A surface of leucines, prolines and exposed backbone poses a chemical problem: a binder has to cover the nonpolar groups without stranding the polar ones. The site considered here, on the Actinomycetes ribosome maturation factor RimM, was such a surface, and the binder was a nanobody. All structures and binding effects below were predicted by computation, and none was measured.

Target sequence: MFIVDTADLPTIDDPDEFYDHELEGMRVITVDGTAVGVVREVLHTAAGELLSVKADPDGREVLVPFVSAIVTSVSRETSTVCIDPPDGLLNLDQV

Starting nanobody, numbered sequentially along its chain: EVQLVESGGGVVQPGGSLRLSCVASRILDRDSYVAWYRQTPGNQRDWLATIFHLGLTMYADSVKGRFTVSRDNAKNTVYLQMNSLRPEDTALYYCRDKYSSYWGQGTLVTVSS

In the starting model, the nanobody's CDR2 residues T50, F52, L56 and M58 covered a nonpolar patch around target L50, L63, P65, V67, I70 and L89. Binder Y33 rested on target P86, and framework W47 on target G88 and L89. Binder D31 hydrogen-bonded to target S68, while binder Y37 and K98 bonded to the target backbone at D87 and A69, respectively. Each step made two edits to the parent, the best design up to that point, and was compared with it.

## Step 1: Y33E+T50I

Y33E+T50I ranked far lower than the parent. In CDR1, Y33 had packed against target P86, and in CDR2, T50 against target L89. The variant could not be placed reliably, so its contacts were unknown. Replacing an aromatic ring with a carboxylate beside proline may have been costly, as may the added bulk of isoleucine.

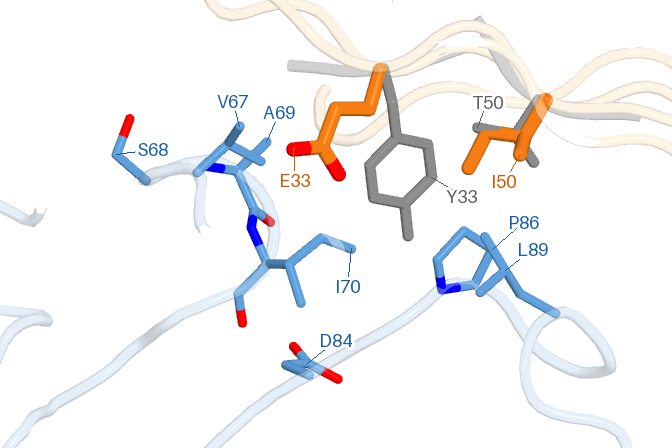
Y33E+T50I overlaid on the parent's pose near target P86 and L89, with old side chains gray, new ones orange and target residues blue. Throughout, dashed lines are the polar contacts of just the one model drawn; the description keeps to bonds found in a majority of the models.

## Step 2: D31T+L56R

D31T+L56R was computed to be unfavorable, and its binding pose was uncertain. D31 had hydrogen-bonded to target S68, and L56 had covered target A47, L50 and P65. Arginine brought charge to a position facing hydrocarbon, a plausible mismatch, although the loss of the aspartate could also have mattered.

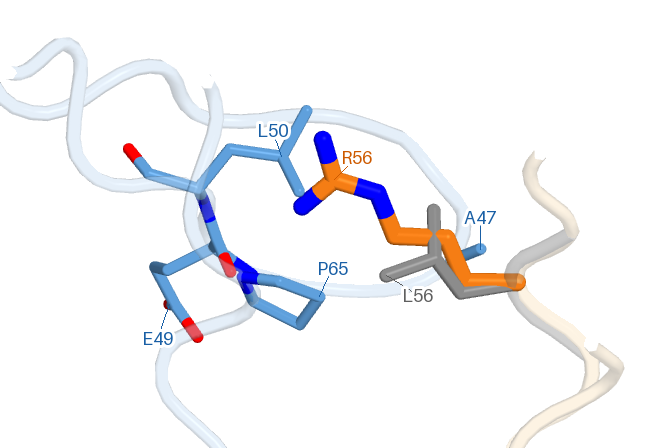
L56R overlaid on the parent's pose beside target A47, L50 and P65.

## Step 3: S32T+K98R

With S32T+K98R, the design ranked far lower. S32 had only grazed target A69, whereas K98 in CDR3 had bonded to that residue's backbone. No dependable pose emerged. Arginine keeps the positive charge, but its broad, flat tip may not have suited the geometry of lysine's hydrogen bond.

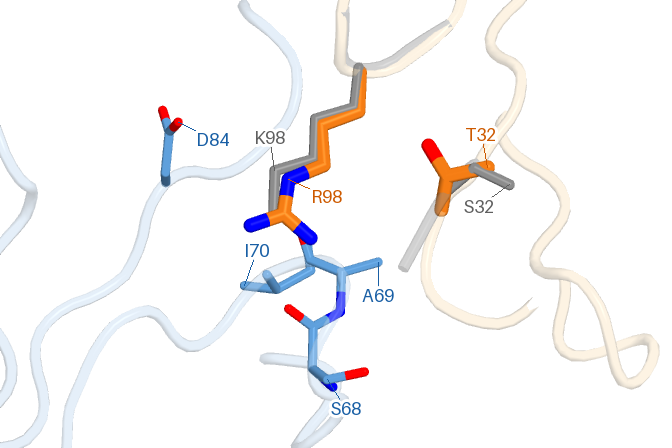
S32T+K98R overlaid on the parent's pose near target S68 and A69.

## Step 4: Y33T+K98R

Y33T+K98R was computed to be strongly unfavorable, again without a reliable placement. Threonine offered much less surface than the tyrosine that had covered target P86. The K98R edit, at the bond to target A69, had now appeared in two poor variants, but each had a second edit that could explain the result.

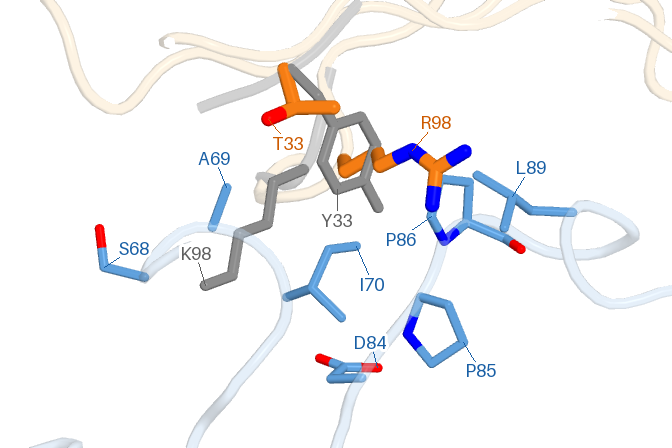
Y33T+K98R overlaid on the parent's pose near target A69 and P86.

## Step 5: Y33W+L56I

Y33W+L56I ranked higher, and both edits passed into the new parent. W33 kept the contact with target P86. I56 retained target A47, L50 and P65 and also reached G48. Aromatic faces stack well against proline, so the broader indole may have helped, and isoleucine's earlier branch may have fitted the backbone around target G48 more closely. The gain could not be divided between them.

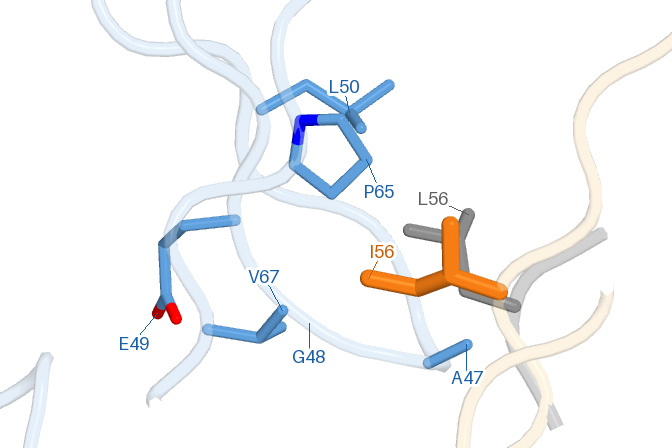
L56I beside target A47, G48, L50 and P65.

## Step 6: L54W+M58L

The CDR2 pair L54W+M58L ranked far below the new parent. L54 had lain at the margin, just brushing target A47, while M58 had spanned target L63, P65 and L89. The variant's position remained unresolved. Branched leucine may have lacked methionine's flexible reach, or tryptophan may have crowded the loop.

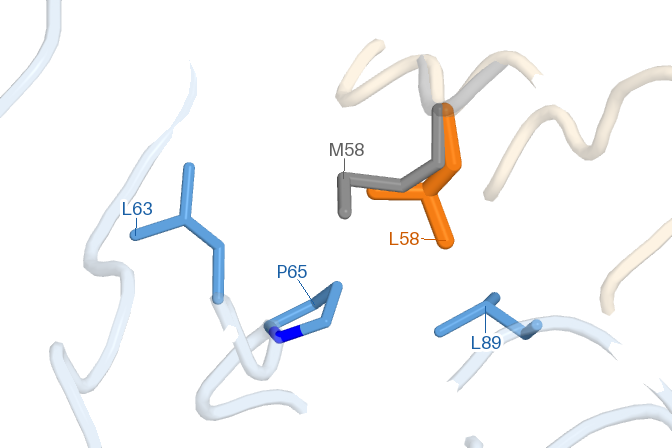
M58L overlaid on the parent's pose near target L63, P65 and L89.

## Step 7: D31V+T50Y

D31V+T50Y was computed to be highly unfavorable. In this parent D31 only skimmed target S68 and A69, and T50 still packed against target L89. The model gave no trustworthy arrangement for the variant. Both isoleucine and tyrosine had now accompanied large drops at binder position 50, suggesting limited room there, though valine also removed the polar group at 31.

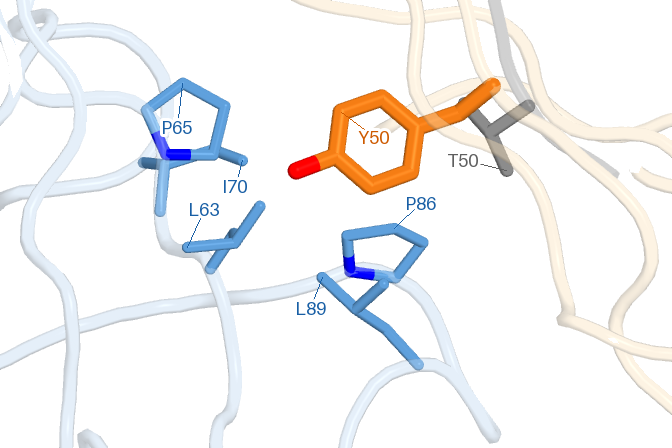
T50Y among target L63, P65, I70, P86 and L89.

## Step 8: R30Q+W33V

R30Q+W33V ranked much lower and left the pose in doubt. R30 in CDR1 had hydrogen-bonded to target S68 and A69 through backbone groups, which glutamine also has. The likelier cause was therefore the loss of W33's ring over target P86, an inference consistent with the glutamate and threonine variants at that position.

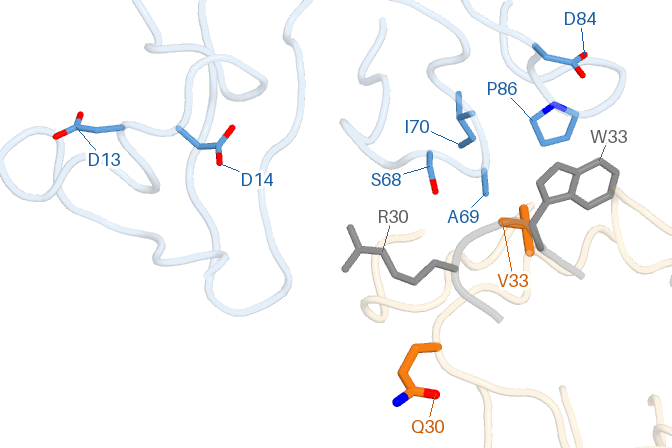
R30Q+W33V near target S68, A69 and P86.

## Step 9: D31E+I56V

D31E+I56V was computed to be very unfavorable, although each edit changed only one carbon. Valine shortened the side chain that had covered target A47, G48, L50 and P65, and glutamate lengthened the one near target S68 and A69. With no credible pose to inspect, the old contacts did not explain so large a drop.

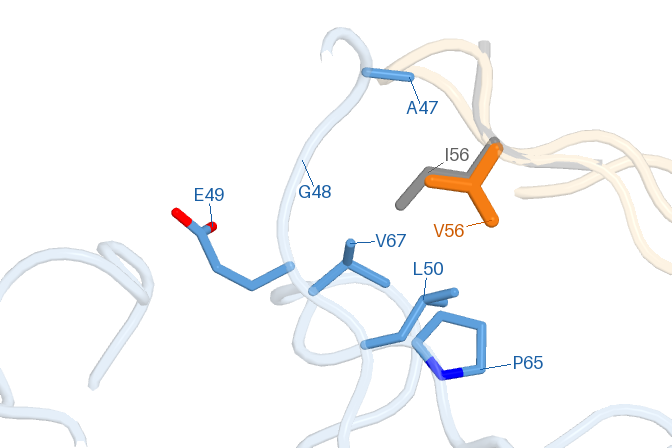
I56V overlaid on the parent's pose beside target A47, G48, L50 and P65.

## Step 10: G55I+K98Q

G55I+K98Q ranked far lower, and its placement was unreliable. G55 in CDR2 had made only glancing contact with target A47, but glycine permits backbone angles that isoleucine resists. Glutamine, meanwhile, removed the charge and some of the reach with which K98 had bonded to target A69. Either change could have disturbed the interface.

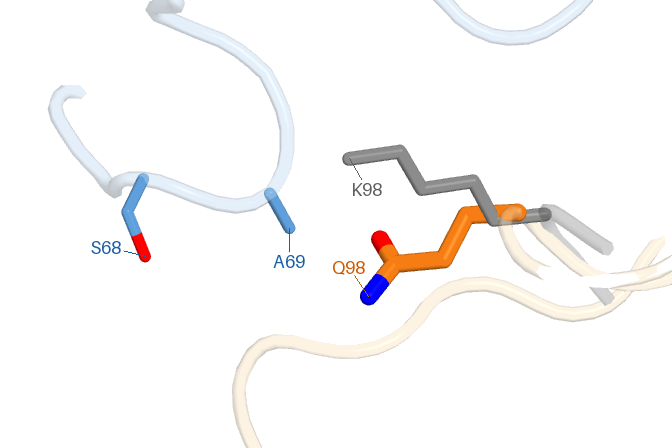
K98Q near target S68 and A69.

## Step 11: R30A+L54G

R30A+L54G was computed to be favorable, and the variant became the parent. A30 had no persistent contact with the target, so the hydrogen bonds from R30 to target S68 and A69 were gone. G54 brushed target A47 as lightly as leucine had. These contacts did not account for the gain. Smaller residues may have let the two loops settle more easily.

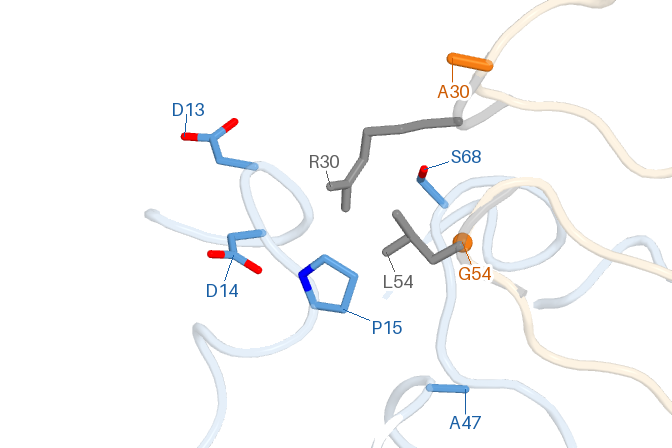
R30A+L54G near target D13, D14, A47 and S68.

## Step 12: S32N+R96K

S32N+R96K ranked higher still, and both edits were carried forward. N32, like the serine before it, only grazed target A69, and neither arginine nor lysine at CDR3 position 96 held a lasting contact with the target. Any benefit was presumably indirect, perhaps through loop shape.

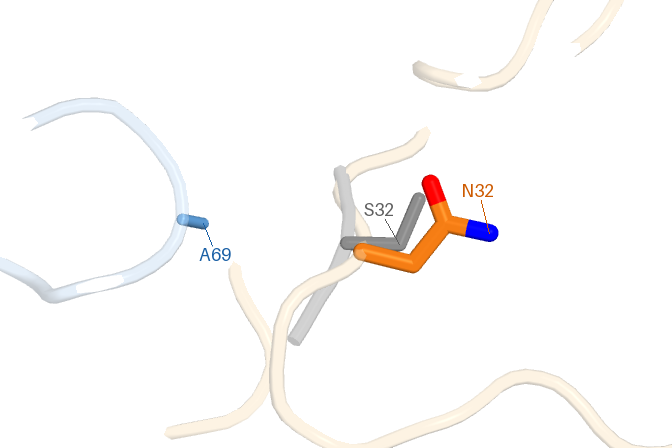
S32N beside target A69.

## Step 13: D31E+I56G

D31E+I56G was computed to be strongly unfavorable, with no well-defined pose. In this parent D31 once more hydrogen-bonded to target S68, a bond that a longer acid might overshoot. Glycine removed the whole side chain that had packed against target A47, G48, L50 and P65. Because step 9 also contained D31E, neither step isolated the cost of shrinking I56.

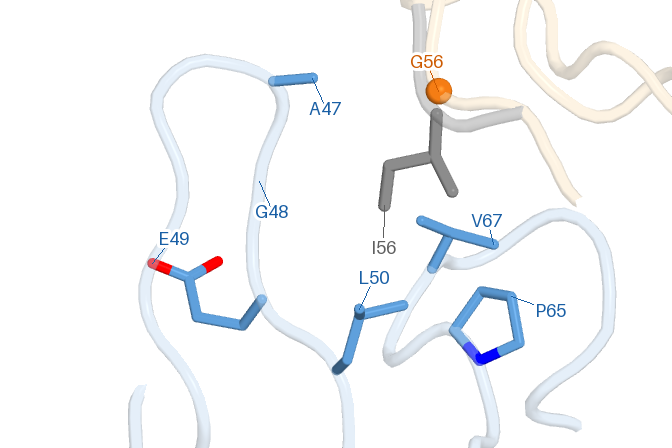
I56G overlaid on the parent's pose beside target A47, G48, L50 and P65.

## Step 14: N32F+M58I

N32F+M58I ranked lower than the parent. F32 still made only slight contact with target A69, despite its size. I58 kept target P65 but lost L63 and L89, and binder F52 lost a contact it had by then acquired with target A69. Together with the leucine variant in step 6, this suggested that position 58 benefited from a long, unbranched side chain.

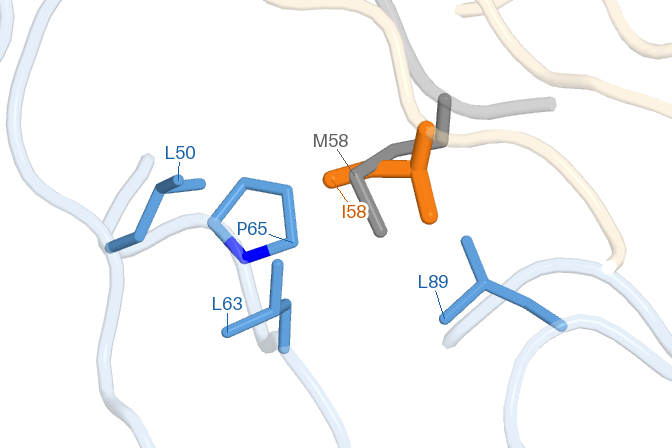
M58I among target L50, L63, P65 and L89.

## Step 15: N32T+F52L

N32T+F52L was computed to be highly unfavorable. N32 had lain at the edge of target A69, whereas F52 had been central, touching target P65, V67, A69, I70 and L89. The variant could not be positioned with confidence. Leucine kept the hydrophobic character but probably lacked the breadth to cover that patch.

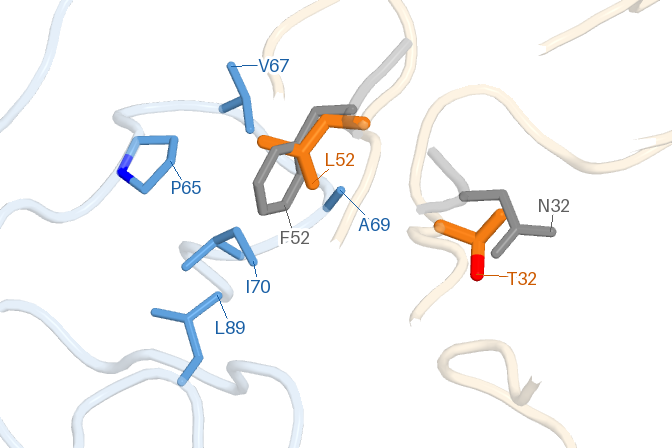
N32T+F52L overlaid on the parent's pose near target P65, V67, A69, I70 and L89.

## Step 16: N32T+F52Y

N32T+F52Y also ranked far lower. T32 grazed target A69 as asparagine had, but Y52 kept only target V67, losing P65, A69, I70 and L89. The added hydroxyl may have found neither room nor a partner among these nonpolar groups, displacing the ring. Threonine at 32 could also have contributed, since every variant carrying it ranked far below its parent.

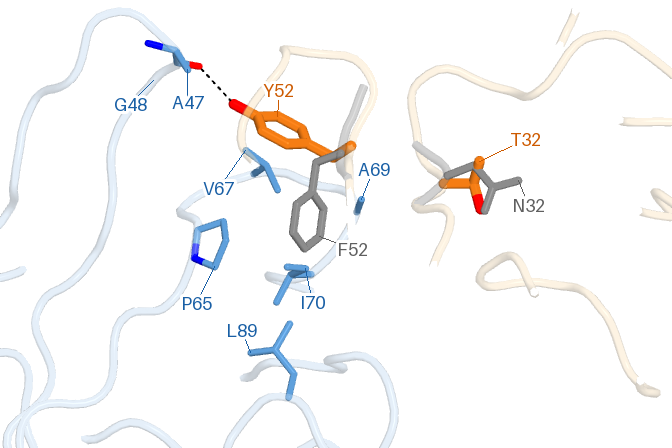
N32T+F52Y near target P65, V67, A69, I70 and L89.

## The final design

The best design overall came from step 12 and carried R30A+S32N+Y33W+L54G+L56I+R96K. It ranked far higher than the starting nanobody, and its interface was predicted with moderate confidence.

Final sequence: EVQLVESGGGVVQPGGSLRLSCVASRILDADNWVAWYRQTPGNQRDWLATIFHGGITMYADSVKGRFTVSRDNAKNTVYLQMNSLRPEDTALYYCKDKYSSYWGQGTLVTVSS

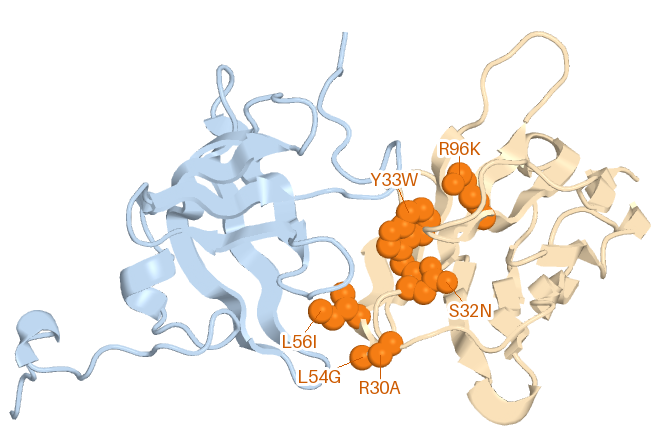
The final complex, with the target pale blue, the binder pale orange and side chains that differ from the start as orange spheres.

## What the target asked of a binder

Since all edits came in pairs, preferences at single positions remained inferences. The predictions favored a closely fitted nonpolar core in the binder: phenylalanine at 52 over target P65, V67, A69, I70 and L89; flexible methionine at 58 across target L63, P65 and L89; and isoleucine at 56 against target A47, G48, L50 and P65. They also favored a large aromatic at binder position 33 and a small threonine at 50, both against target P86 in the final model. Framework W47, never edited, covered target G88 and L89.

Around this core, the favored designs kept hydrogen bonds from binder D31 to target S68, from binder K98 to the backbone of target A69, and from the untested binder Y37 to the backbone of target D87. Small residues were accommodated at peripheral binder positions 30 and 54.

The predictions argued against losing the ring at binder position 33, enlarging 50, shrinking or charging 56, branching 58, and replacing D31, F52, G55 or K98. Even conservative exchanges appeared in much lower-ranked designs, suggesting that this site depended on side-chain length and shape as well as chemical class.